Designing a minibinder for a helix and loop on an HNH nuclease domain protein

The surface this binder covers has two parts: a helix near the target's N-terminus, which displays threonines, a proline and several basic side chains, and a neighboring loop with exposed backbone. The target is an HNH nuclease domain-containing protein from Roseobacteraceae, and the binder is a 71-residue miniprotein with four helices. All structures and binding changes here are computational predictions, not observations.

Target sequence: MAQSNEYTTPRWARFKAAIIRRDMGVCQMCGAALVVGRKHHRSAVVDHIRPAVLRPDLFYDPENTRAICKRCHDTDCQRIERRHAGDAEAIARAKSRQHDIGVDGWPL

Starting binder: SLLNEFLEALAEWAKGKASDEETDRLEDRLKREDPEAYEAVIAFFERIYAERGDGVPAEEVFEAQRRELGQ

Predicted structure:
């Protein structure tokens, strides 16, 4: 069973913990304190800035990841990824602009 | 067993006592040399994530896994 379940491997679990620790347990998009250990709209998720389907070579690259809350992931990040489907660099630029202005009010 | 060695390495990693590189090598070795045990490790993660979400702290999963799959 090669790589069909990479997100459920011990390696991913260790990597995710390291990224959450690096990011101080704070959502890198909205600034909220992250919840760990239960389902919550602020539960910690590790976001691939360039999605793994487009850049599998960056799957474990710490510079291509951020700890964010589930709400930011399921709303803003998914919208950005749909808008720029197939274009990893456009996705990365849009995610950077969202972070730089500190709010989700800007059109992307 | 190789499985037990790996499960102990995960527990030691959670305590800050094992390196990422050593732990990765043991994981690759387990996957190669005992794929049935490795699939049991993966299935354990899949079950916990289905029950509690993927935000469960890694340390908690490793400890539970050592108890359930270890000797």

At the start, binder residues F6, L10, E27, V41, F45 and F62 surround target P10. Binder D20 and D24 form salt bridges with target R14, and D24 also pairs with target R11. The binder loop between helices 3 and 4 meets target V36 and G37.

Each step applies its changes to the current lead, the best design so far, and is judged against it. Below, target residues are marked as such; all others belong to the binder.

1. What does T23A/V61L do to the starting design? Result: it is computed to be favorable and becomes the current lead. In helix 2, alanine rests against target R14 as threonine did, while L61 in helix 4 now grazes target A13. A50 gains a backbone hydrogen bond to target K39, though A58 loses its packing against target A13. Either change could be responsible for the gain.

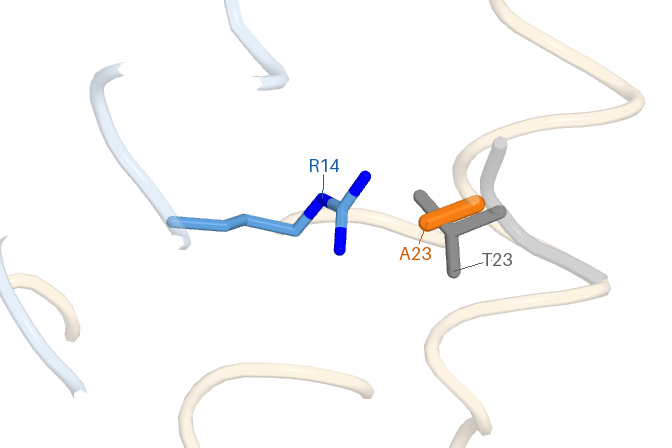
T23A beside target R14, with the old side chain gray, the new one orange and the target blue. Only one of the repeated predictions is pictured each time, with dashes for its possible hydrogen bonds; only those that persist from model to model count as bonds in the text.

2. How does D20Q/F45K fare? Result: it is expected to hurt badly, and no reliable binding pose emerges. D20 in helix 2 had paired with target R14, and F45 in helix 3 had covered target T8, T9, P10 and A13. Removing an acid and putting a positive charge on a largely nonpolar patch are both plausible costs.

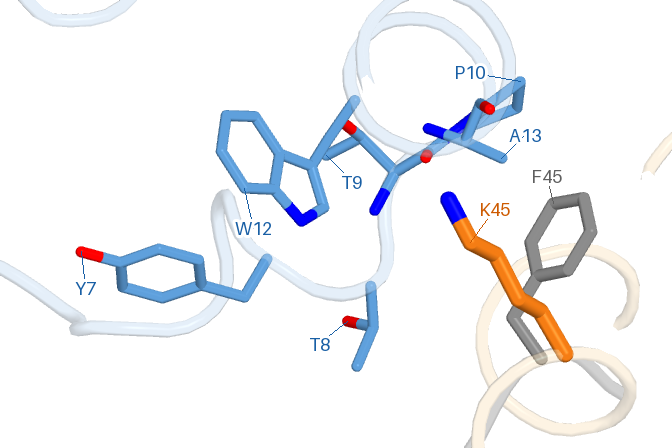
F45K overlaid on the current lead's pose, near target T8, T9, P10 and A13.

3. What about F6Y/V56E? Result: the pair is computed to be strongly unfavorable. Tyrosine in helix 1 still sits against target P10, and loop position 56 still only brushes target G37. Elsewhere, E27 trades its hydrogen bond to the backbone of target R11 for a salt bridge with target R14. These modest shifts do not readily explain so large a loss.

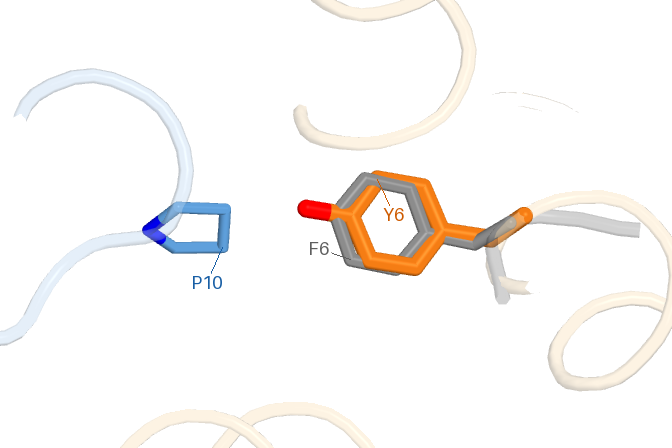
F6Y next to target P10.

4. What happens with F6L/A58S? Result: it is expected to hurt considerably. Leucine gives up the phenylalanine's contact with target P10, and serine in helix 4 loses the alanine's faint contact with target A17. Proline rings often nestle against aromatic faces, so leucine may be a poor substitute, although A58S could contribute too.

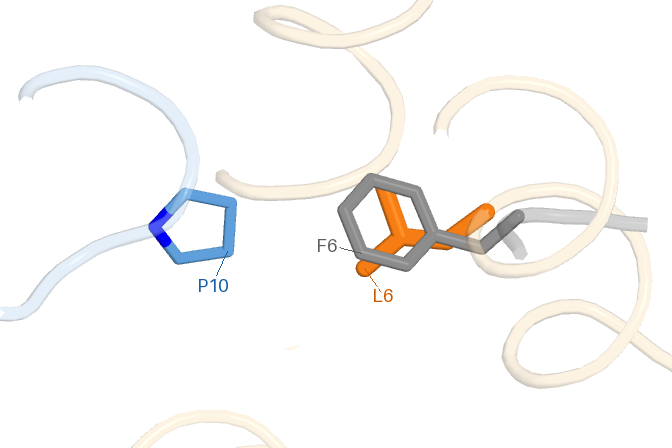
F6L next to target P10.

5. How does R52E/G53N, where helix 3 enters the loop, compare? Result: it is computed to be highly unfavorable. Glutamate makes a salt bridge with target K39, but R52's hydrogen bonds to the backbone of target G37, R38 and K39 disappear. Position 53 and A50 also lose touch with target K39. A new charge pair apparently cannot replace that network.

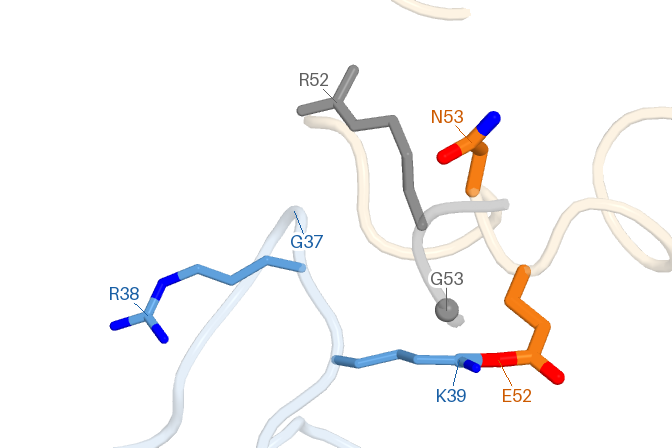
R52E/G53N alongside target G37, R38 and K39.

6. What comes of D24Q/E27K in helix 2? Result: it is expected to hurt severely, leaving the binder's placement uncertain. D24 had bridged target R11 and R14, while E27 lay against target P10 and hydrogen bonded to the backbone of target R11. Neutralizing one acid and reversing the other probably spoils the match to this positively charged helix.

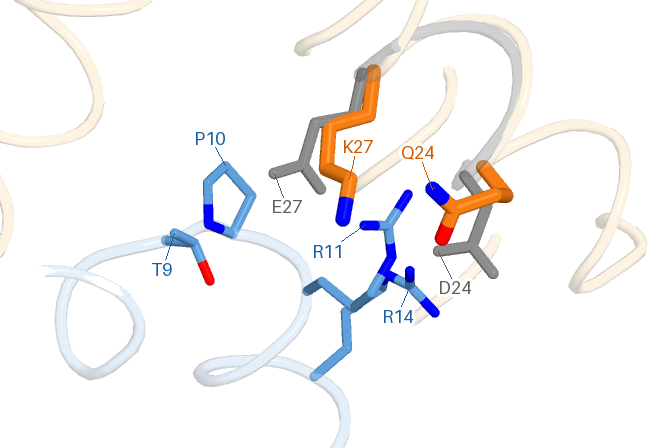
D24Q/E27K overlaid on the current lead's pose, with target P10, R11 and R14.

7. And A23E/E27I, which moves an acid along the same helix? Result: this is computed to be very unfavorable, with no dependable pose. Isoleucine's side chain cannot accept the hydrogen bond from the backbone of target R11, and glutamate may crowd target R14 where alanine fitted. Net charge is unchanged, suggesting that the placement of the acids matters.

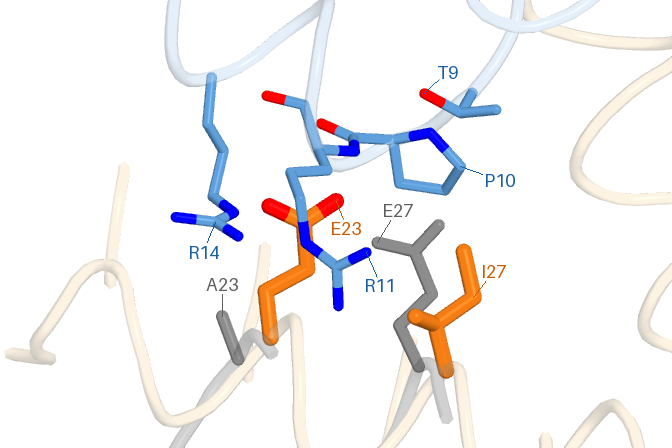
A23E/E27I superimposed on the current lead's pose, near target P10, R11 and R14.

8. What is the effect of E39Q/A40R in helix 3? Result: it is expected to help, and both changes join the current lead. Neither position makes a lasting contact with the target before or after, so the contacts do not explain the gain. An effect on the binder's own helix or charge distribution is possible.

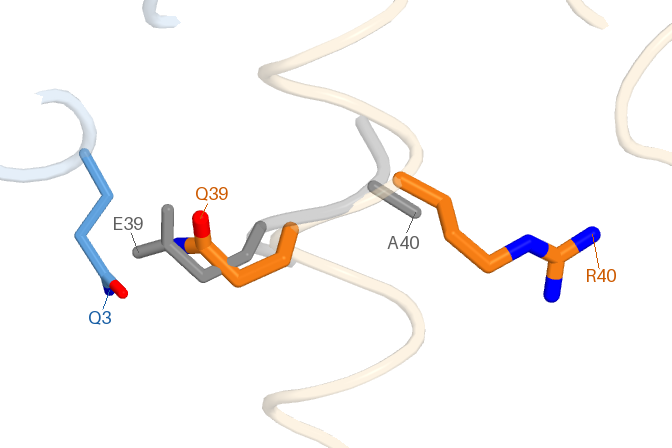
E39Q/A40R shown with target Q3.

9. Where does E27I/Y38F land? Result: it is computed to be strongly unfavorable, and the binder cannot be placed with confidence. Both original residues had touched target P10, with E27 also bonding to the backbone of target R11. As in steps 6 and 7, losing that glutamate is a likely cause, though it never changes alone.

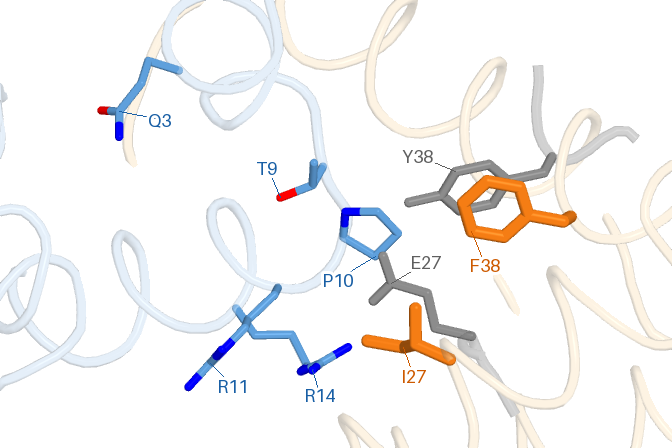
E27I/Y38F with target T9, P10, R11 and R14.

10. What does F6Y/Y38F do, adding one hydroxyl and removing another? Result: it is expected to hurt a great deal. Y6 keeps the contact with target P10, but F38 leaves that proline and merely skims target T9. E27 also stops packing against the proline. Both rings survive, so the hydroxyl differences may be enough to disturb the fit.

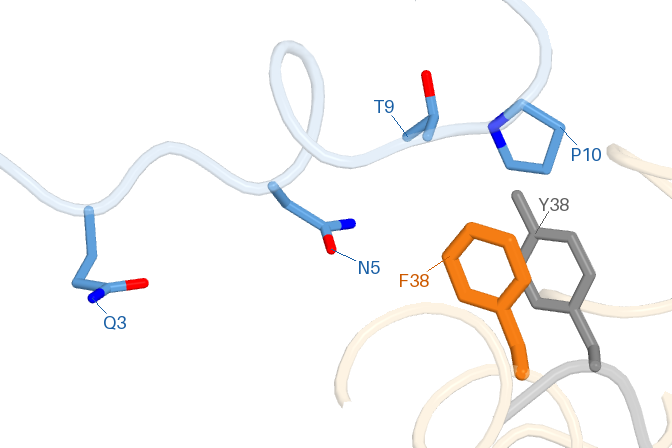
Y38F among target Q3, N5, T9 and P10.

11. How does helix 3 respond to F45D/Y49F? Result: the pair is computed to be highly unfavorable. Aspartate only grazes target T8, T9 and P10, which F45 had covered along with target A13. F49 rests on target T8, giving up the tyrosine's hydrogen bond to target K16. A short, charged side chain seems ill suited to the broad packing job at position 45.

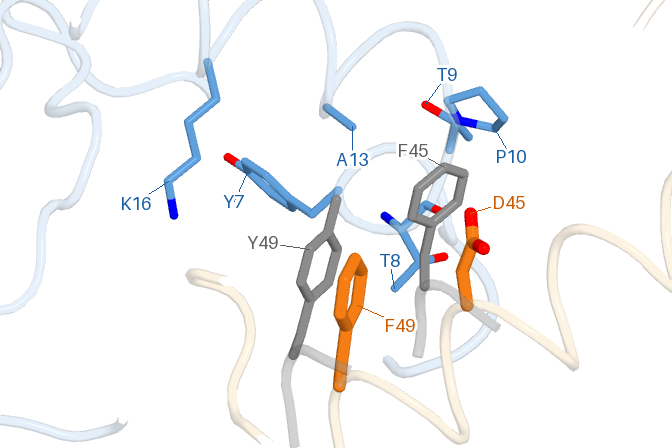
F45D/Y49F facing target T8, T9, P10, A13 and K16.

12. What follows from Q39E/R52F? Result: it is expected to hurt. Position 39, back to its original glutamate, remains clear of the target. Phenylalanine makes only glancing contact with target G37, R38 and K39, where arginine had hydrogen bonded to the loop's backbone. That loop appears to need a polar partner more than a bulky one.

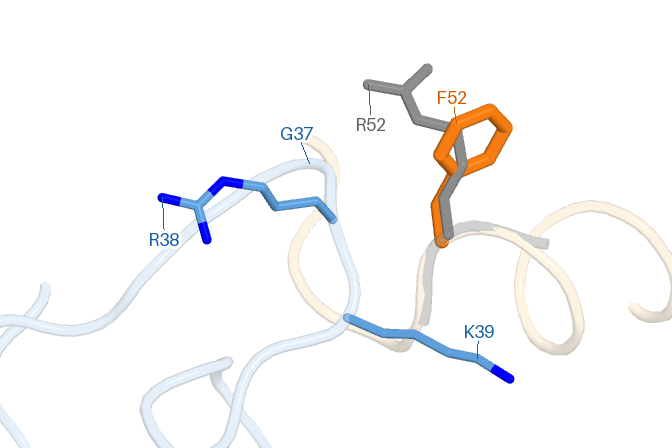
R52F beside target G37, R38 and K39.

13. What about F45M/E46D, which keeps one position nonpolar and the other acidic? Result: it is computed to be very unfavorable. Methionine retains target T8 and P10 but misses target T9 and A13. D46 hydrogen bonds to target T8 where glutamate had packed against it. As in step 11, reduced coverage at position 45 may explain the loss.

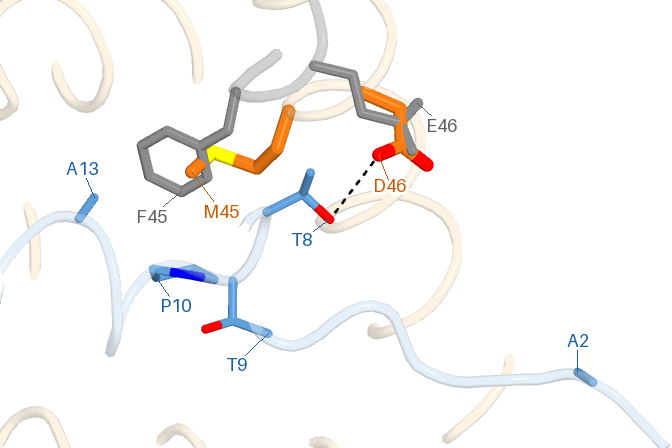
F45M/E46D with target T8, T9, P10 and A13.

14. How does F6Y/F62I turn out? Result: it is expected to hurt sharply, and no trustworthy pose is found. F6 had met target P10, and F62 in helix 4 had lain across target A13 and R14. Branched isoleucine may not span that surface, but F6Y also appears in the large losses of steps 3 and 10.

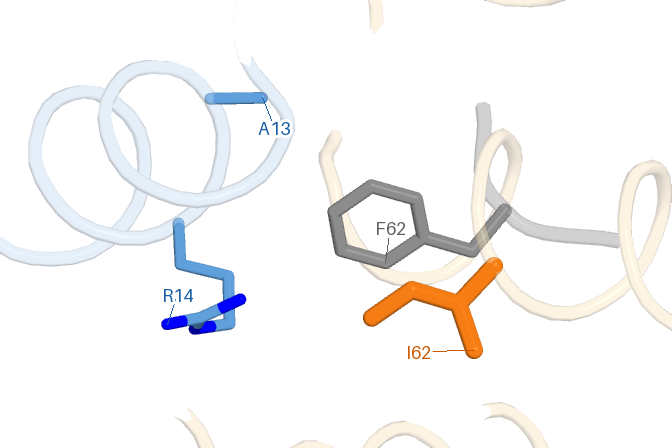
F62I near target A13 and R14.

15. What does V41R/F62Q bring? Result: it is computed to be strongly unfavorable, again without a settled pose. V41 in helix 3 had touched target P10, while F62 covered target A13 and R14. Both changes make nonpolar positions polar, which could disrupt the interface, the binder's own core or both.

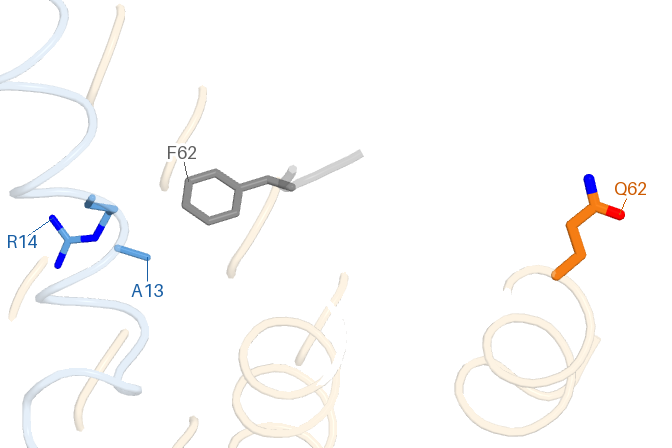
F62Q overlaid on the current lead's pose, beside target A13 and R14.

16. How does G55S/Q65T compare? Result: it is computed to be favorable, and both changes pass into the current lead. In the loop, serine keeps glycine's backbone hydrogen bond with target G37, bonds to that backbone through its hydroxyl too, and tucks against target V36 and A44. Some packing elsewhere is lost, including V41 against target P10. Position 65 in helix 4 stays off the target, making serine the likelier, though unproven, source of the gain.

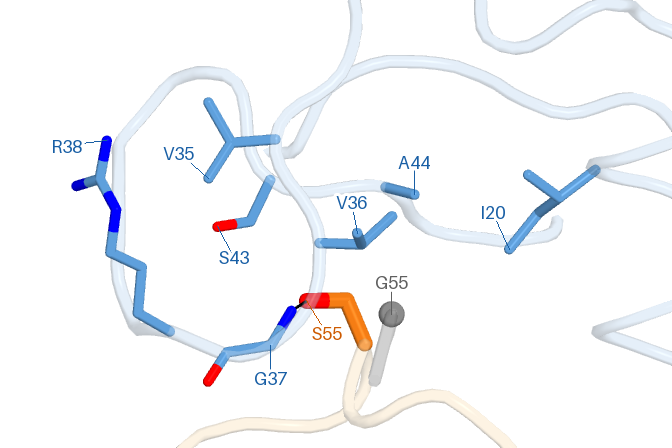
G55S with target V35, V36, G37, S43 and A44.

17. What happens with R52L/S55E? Result: it is expected to hurt. Glutamate keeps the backbone pairing with target G37 and adds a salt bridge with target K39, but abandons target V36 and A44. Both side-chain hydrogen bonds to target G37 vanish, and leucine just brushes target K39. As in step 5, pairing with that lysine seems too little compensation.

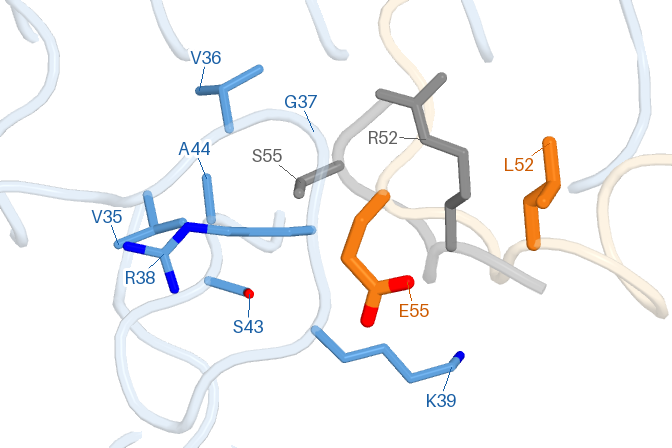
R52L/S55E along target V36, G37, R38, K39 and A44.

18. What is the effect of Y49A/P57Q? Result: it is computed to be highly unfavorable. Alanine loses the tyrosine's contact with target T8, while glutamine in the loop sits more firmly against target V36 than proline did. R52 and S55 both lose their side-chain hydrogen bonds to target G37, suggesting that the large ring, the rigid proline or both help position the binder's loop.

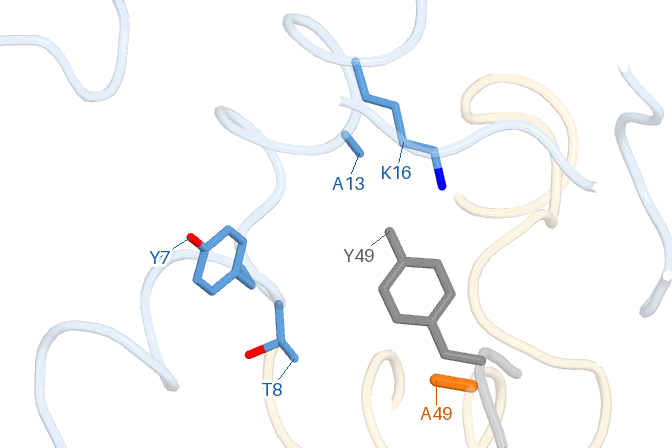
Y49A near target Y7, T8, A13 and K16.

19. How does F6Y/F62R fare? Result: it is expected to hurt greatly, with no reliable pose. Both phenylalanines had touched target P10, and F62 also covered target A13 and R14. Arginine at position 62 might be repelled by target R14 as well as packing poorly, but its effect cannot be separated from that of F6Y.

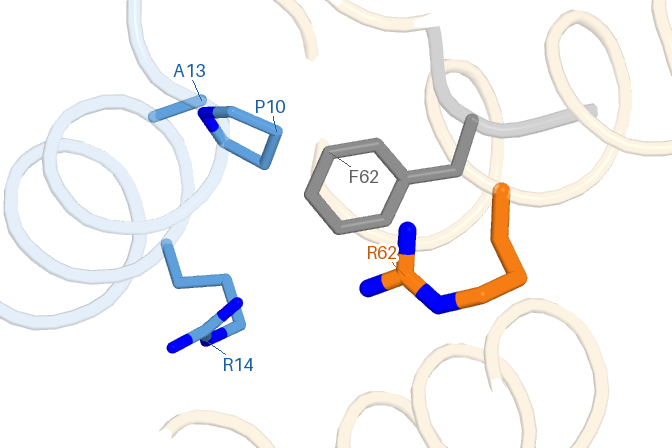
F62R with target P10, A13 and R14.

The best design overall comes from step 16 and carries T23A/E39Q/A40R/G55S/V61L/Q65T. Together these changes are computed to be strongly favorable relative to the start, and the interface is predicted with confidence.

Final binder: SLLNEFLEALAEWAKGKASDEEADRLEDRLKREDPEAYQRVIAFFERIYAERGDSVPAEELFEATRRELGQ

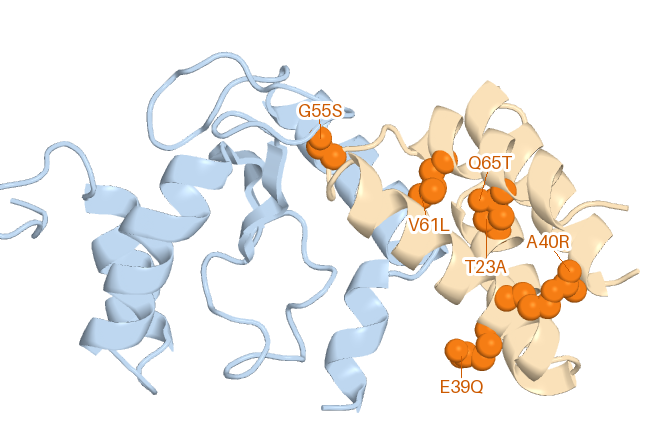
The whole final complex, with the target pale blue, the binder pale orange and side chains that differ from the start as orange spheres.

What does this target want from a binder? Because changes came in pairs, the lessons for single positions are inferences. Around target P10 and A13, the predictions favor a nonpolar, aromatic cradle built from F6, F45 and F62, with tyrosines kept at 38 and 49. Along target R11 and R14, they favor well-placed acids: D20 and D24 for salt bridges and E27 for a hydrogen bond to the target backbone, with a small residue at 23. At the target loop, they favor hydrogen bond donors, R52 and the compact S55, directed at the backbone of target G37.

The predictions argue against replacing those phenylalanines, even with tyrosine, leucine or methionine, and against removing or relocating those acids. They also disfavor trading hydrogen bonds with the target loop's backbone for a salt bridge with target K39.